Interviewer: What surface of the target does the binder cover?

Designer: A mostly helical face of a chemoreceptor zinc-binding domain-containing protein, where nonpolar side chains lie among polar and charged ones. The binder is a nanobody of 118 residues. None of these binders has been made or tested; structures and outcomes alike are computed.

Interviewer: The target sequence is: MPFDNTLEEHRLTGVALRNGMLGGMHERVGLVTSAFANERCCALGRWIHEDGVRWEDAPELQQLKLAHASFHTIALVIAISITQGRLAEAAVMLEPDALFENAARMLAHAVSRFENRLITGAASHGRTH

The starting nanobody is: QVQLVETGGGLVQAGGSLRLSCATSGFITEYDLPGWYRQAPGKERELVASITDRGFKAYADSVKGRFTISRDNAKNTISLEMNSLKPDDTAVYYCNIYNVDDDRDYNWGQGTQVTVSS

Where do they meet?

Designer: Numbering runs sequentially along each chain, with no antibody scheme. The binder's L33 in CDR1 rests on target I74. In CDR3, Y98 covers target L66, A69, S70 and T73, and V100 meets target I74, N102 and A103. CDR2 sets F56 against target E89 and V92 and makes backbone hydrogen bonds to target Q84 and R86. Each round starts from the baseline, the best design so far, and every substitution is in the binder.

Interviewer: What effect do L33→D and V100→G have on affinity?

Designer: Predicted affinity decreases sharply. Both original side chains lie against target I74, and the variant has no reliable bound pose. Aspartate brings charge to a nonpolar patch and glycine removes a side chain altogether, so either could be responsible.

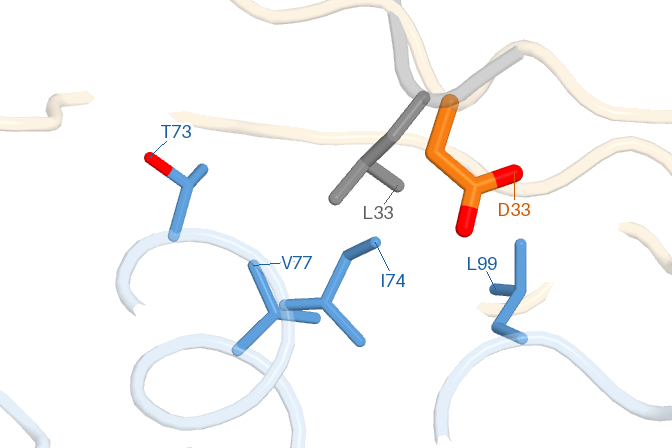
L33→D beside target T73, I74, V77 and L99, with the old side chain gray, the new one orange and target residues blue. The close-ups each come from a single predicted structure, whose polar contacts are dashed; the description keeps to bonds found in a majority of the models.

Interviewer: Do F56→N, V100→I and D103→H give better affinity than the baseline?

Designer: No, far poorer predicted affinity. The binder gives up the ring lying on target E89 and V92 and adds bulk beside target I74, while its D103 has no steady contact to lose. No dependable pose emerges, and the three effects cannot be separated.

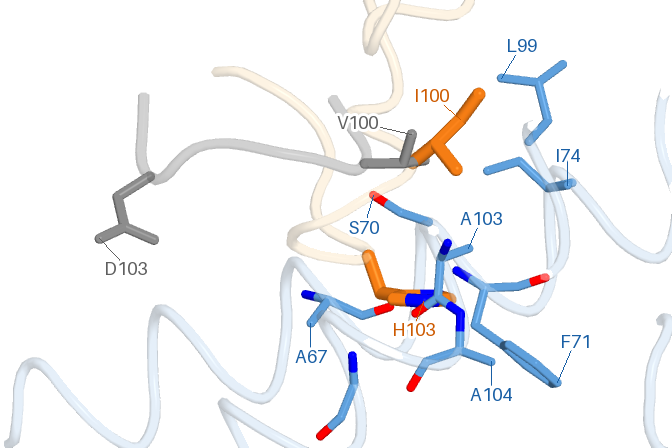
V100→I and D103→H, with target residues including S70, I74, L99 and A103.

Interviewer: Does the variant with S50→M, F56→W and D102→I lose or gain affinity?

Designer: It is predicted to lose a great deal. Binder S50 only grazes target V77, and binder D102 grazes target M106. Larger nonpolar groups there and at position 56 may crowd the interface, but the variant's placement is too uncertain to show that.

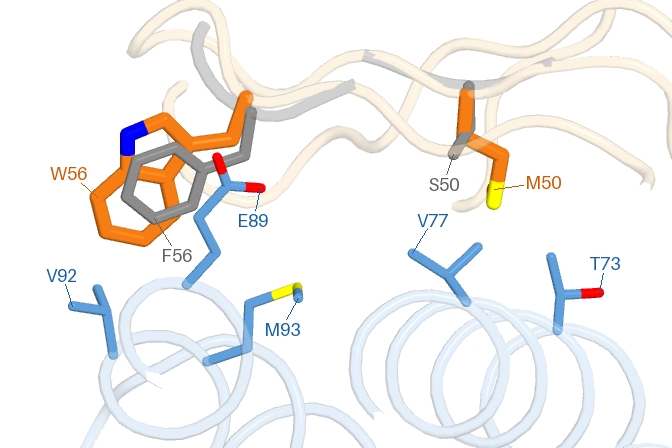
F56→W and S50→M, with target T73, V77, E89, V92 and M93.

Interviewer: How do N99→S and R104→K affect affinity?

Designer: Computed affinity drops steeply. These CDR3 residues merely brush target S70 and L66, respectively, and both substitutions are chemically mild, yet the variant finds no convincing pose. The contacts do not explain this result.

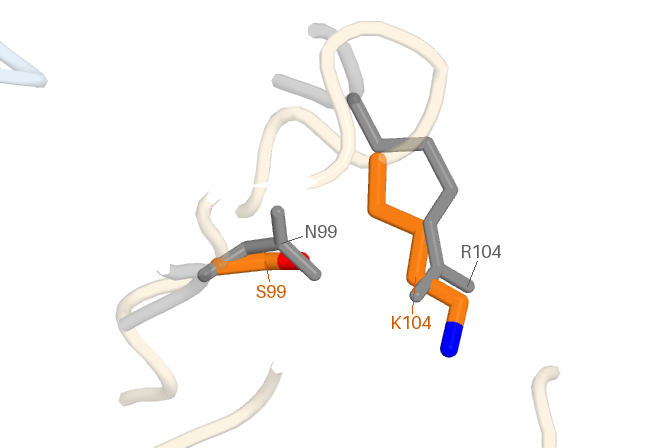
N99→S and R104→K, with no target residue near enough to be drawn.

Interviewer: Do L33→I, Y59→F and Y98→L improve on the baseline?

Designer: No, expected affinity is much poorer, with no settled pose. Binder Y59 bonds to target Q84 through its backbone, which phenylalanine could also do. The other substitutions reshape the contact with target I74 and remove the ring over target S70 and T73, though this round isolates neither.

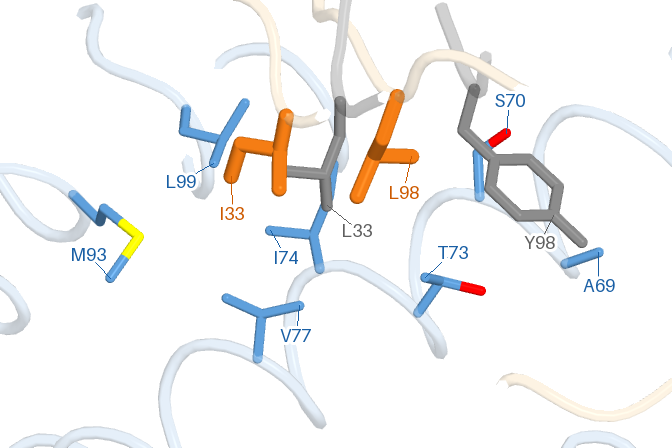
Y98→L and L33→I, with target residues including S70, T73, I74 and V77.

Interviewer: Is affinity lost or gained with L33→I, Y98→I and D102→V?

Designer: Much is lost in the prediction. All three new side chains branch next to the backbone, which might hinder their fit where the originals meet target I74, T73 and, lightly, M106. There is no trustworthy pose from which to read new contacts.

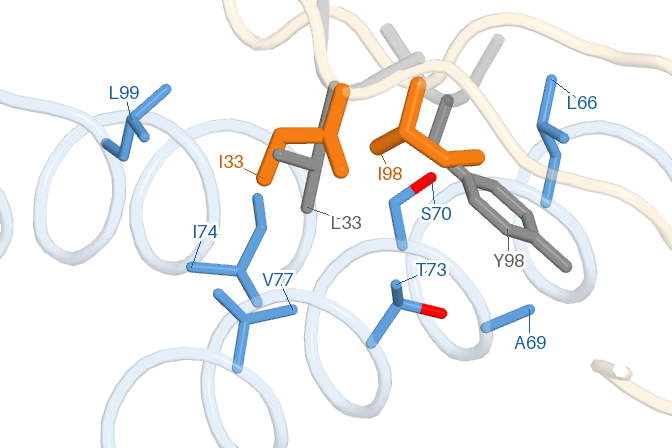
Y98→I and L33→I, with target residues including L66, S70, T73 and I74.

Interviewer: Evaluate L33→I together with K57→T and R104→L.

Designer: Modelled affinity decreases greatly, and the binding position is again unresolved. In the baseline, binder K57 makes a backbone hydrogen bond to target R86, and binder R104 skims target L66. Losing their charges could matter, but L33→I is common to this round and the previous two, making it a suspect.

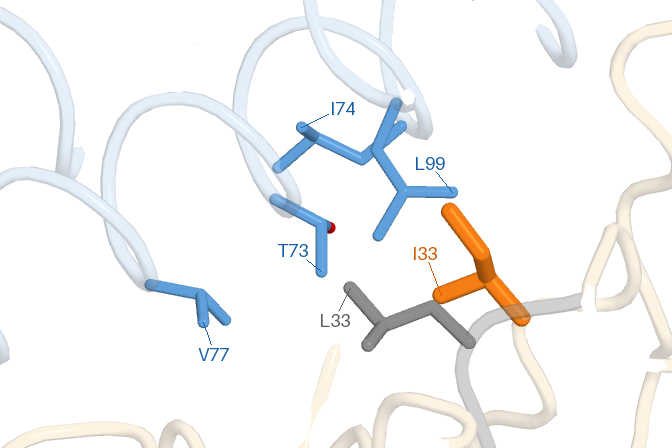
L33→I beside target T73, I74, V77 and L99.

Interviewer: Does L33→V alone give better affinity?

Designer: No, predicted affinity is far poorer. This single substitution is enough to leave the binder without a reliable pose. Valine is nonpolar like leucine but shorter and branched earlier, so I infer that the contact with target I74 depends on shape as well as hydrophobicity.

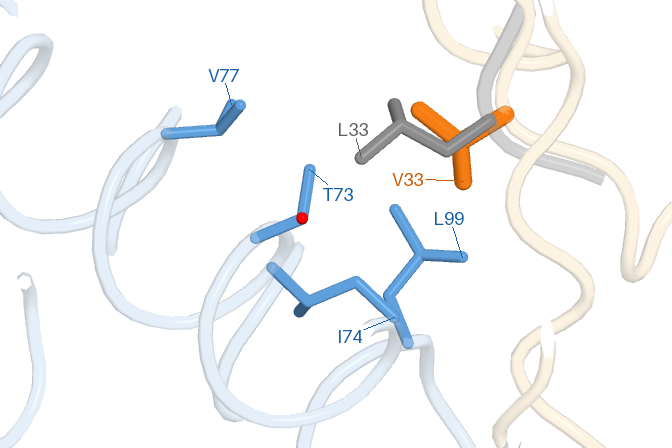
L33→V beside target T73, I74, V77 and L99.

Interviewer: Does the Y31→M variant lose or gain affinity?

Designer: It gains predicted affinity and becomes the baseline. This CDR1 tyrosine hardly reaches target N102, whereas methionine settles against target A98, perhaps because a flexible nonpolar chain fits there more easily than a rigid ring. Contacts also shift elsewhere. Binder F56 leaves target V92 and picks up S81 and R86, and binder A58 meets target I80. The hydrogen bonds from binder K57 to target R86 and from binder D61 to target Q84 disappear.

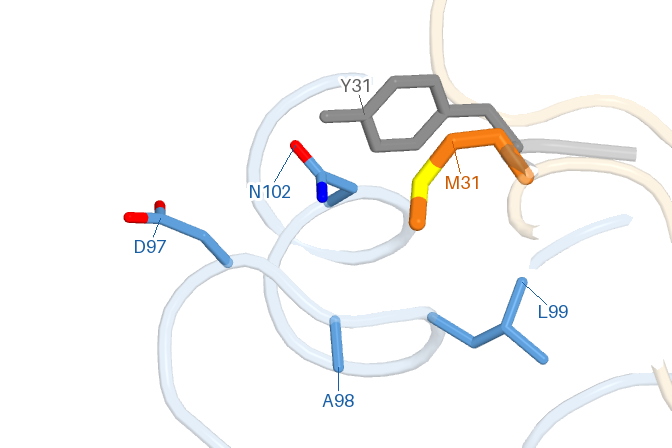
Y31→M beside target D97, A98, L99 and N102.

Interviewer: With M31 carried forward, what is the effect of L33→I alone?

Designer: Computed affinity falls sharply. In this baseline the leucine nestles against target T73, I74 and V77, while the isoleucine variant cannot be placed with confidence. The two are isomers, which points to branching as the cause. This substitution could account for the earlier losses that include it, although that does not clear its companions.

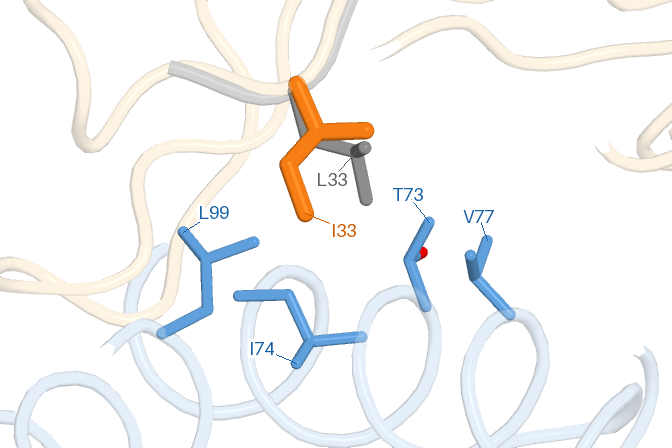
L33→I with target T73, I74, V77 and L99.

Interviewer: Do Y59→F, Y98→V and D101→S give better affinity than the baseline?

Designer: Yes, better predicted affinity, and all three carry forward. Binder V98 keeps the tyrosine's contacts with target S70 and T73, gives up L66 and A69, and adds I74. Binder position 59 stays in light contact with target I80 and Q84, and S101 drops the aspartate's faint contact with target M106. A compact side chain against target I74 may help, as may removing a charge near a methionine, but no single substitution can take the credit.

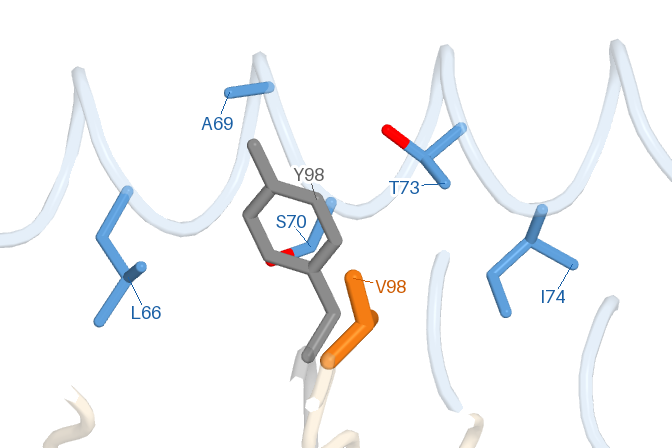
Y98→V beside target L66, A69, S70, T73 and I74.

Interviewer: Does V100→T lose or gain affinity against that new baseline?

Designer: It loses affinity in the model. The valine touches target I74, L99, N102 and A103, and threonine retains only N102 and A103. Its shape is similar, but a hydroxyl replaces a methyl and probably suits the nonpolar I74 and L99 less well. A new contact between binder R104 and target L66 does not make up the difference, so valine stays.

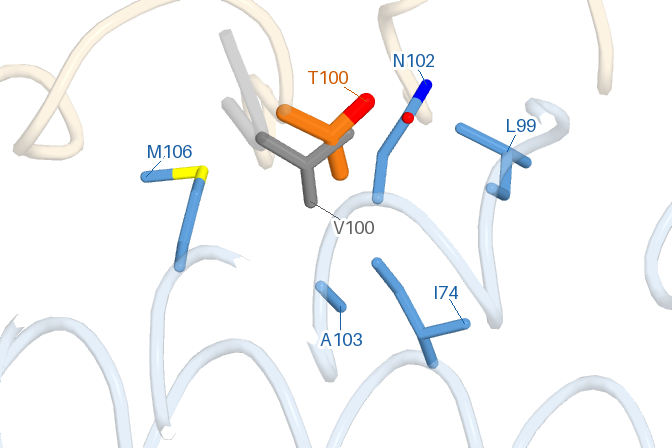
V100→T beside target I74, L99, N102, A103 and M106.

Interviewer: What does K57→E do to affinity?

Designer: It has no discernible predicted effect, and the baseline keeps K57. The lysine lightly touches target R86 and E89, while glutamate makes a backbone hydrogen bond to R86. A negative charge near arginine looks attractive, but a backbone bond needs no particular side chain, which may be why reversing the charge matters so little.

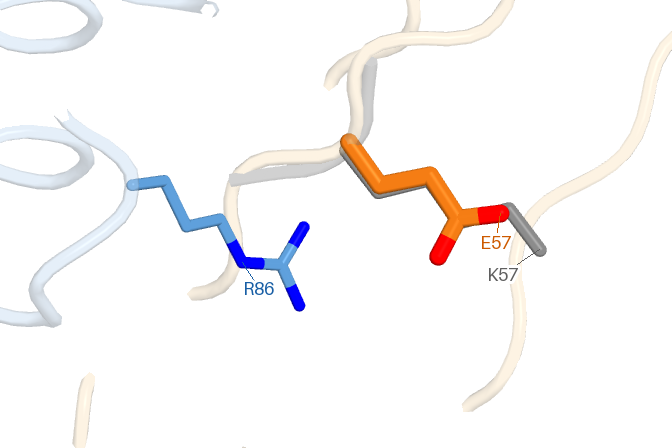
K57→E beside target R86.

Interviewer: Is affinity better with D32→L, F56→H and V100→I?

Designer: No, it is predicted to be far poorer. Binder position 32 has no steady contact either way. H56 keeps target E89 and adds a hydrogen bond to it, but loses target V92, as does binder R54. Binder I100 trades target I74 for M106. The lost nonpolar contacts plausibly outweigh the new bond, though the blame cannot be divided.

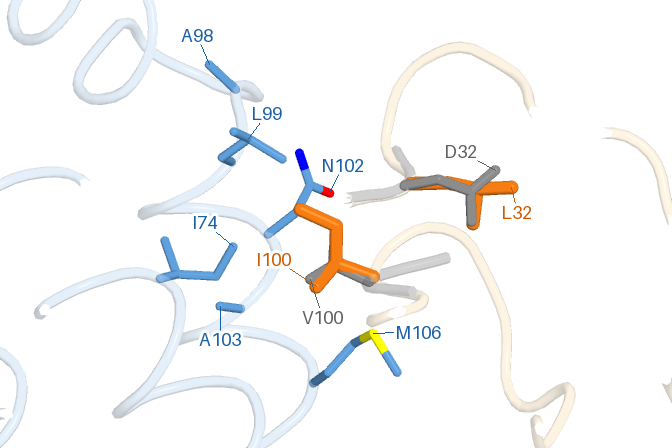
V100→I and D32→L, with target I74, A98, L99, N102, A103 and M106.

Interviewer: Does L33→F bring a loss or a gain?

Designer: A large loss of expected affinity. Leucine sits on target I74 and V77, and with phenylalanine no credible pose remains. The ring may be too bulky. Since smaller and differently branched side chains also fare badly, the site seems to require leucine's particular shape.

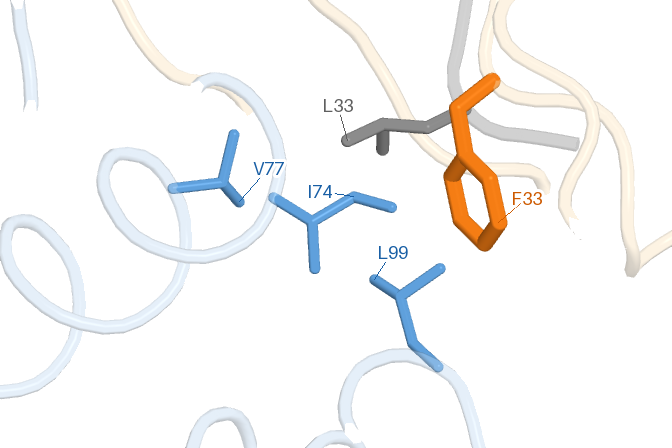
L33→F beside target I74, V77 and L99.

Interviewer: Evaluate the effect of F59→Y and D103→Y.

Designer: Predicted affinity increases, and both are kept. Where the aspartate has no steady contact, binder Y103 lies against target Q63, M106 and A110 and hydrogen-bonds to target H109 and the backbone of M106 and A110. Tyrosine offers both a broad ring and a polar group, which seems to suit this mixed patch. The restored binder Y59 makes a backbone hydrogen bond to target Q84. Meanwhile, binder K64 comes near the like-charged target R86, and binder R54 loses target V92. The new CDR3 contacts are a plausible source of the gain, but neither substitution is seen alone.

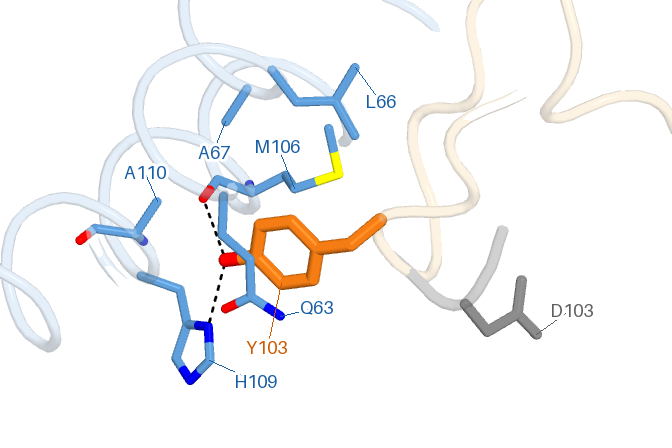
D103→Y beside target Q63, L66, A67, M106, H109 and A110.

Interviewer: Which design is best overall?

Designer: This one, with far better predicted binding than the start and a confidently modelled interface. It carries Y31→M, Y98→V, D101→S and D103→Y, with position 59 back at tyrosine.

Its sequence is: QVQLVETGGGLVQAGGSLRLSCATSGFITEMDLPGWYRQAPGKERELVASITDRGFKAYADSVKGRFTISRDNAKNTISLEMNSLKPDDTAVYYCNIVNVSDYRDYNWGQGTQVTVSS

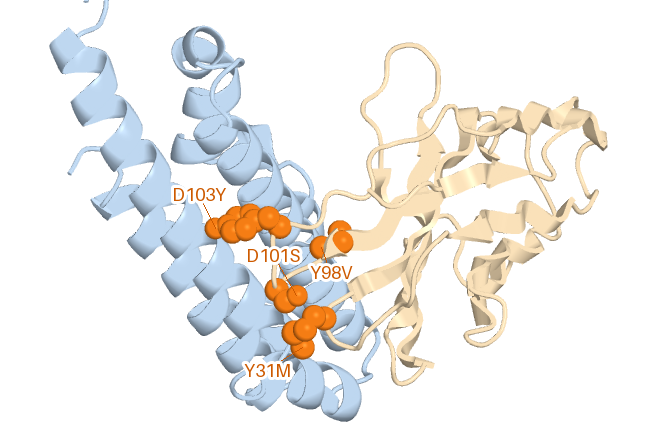
The whole final complex, with the target pale blue, the binder pale orange and side chains that differ from the start as orange spheres.

Interviewer: What does this target want from a binder?

Designer: The predictions favor closely fitted nonpolar side chains around target I74, supplied by binder L33, V98 and V100. Single substitutions support leucine at 33, valine over threonine at 100, and methionine over tyrosine at 31, beside target A98. Valine at 98 and tyrosine at 103, which reaches target M106, H109 and A110, are favored only as parts of combinations.

Farther along, the favored design keeps binder F56 on target E89 and V92, with backbone hydrogen bonds from binder positions 57 and 59 to target R86 and Q84. Position 57 accepts either lysine or glutamate. In the framework, binder L47 rests on target L76 and binder D61 bonds to target Q84.

The predictions argue against changing the size or branching of binder L33, making position 100 polar and, less certainly, replacing F56. Near target I74, even a conservative substitution can cost much of the predicted affinity.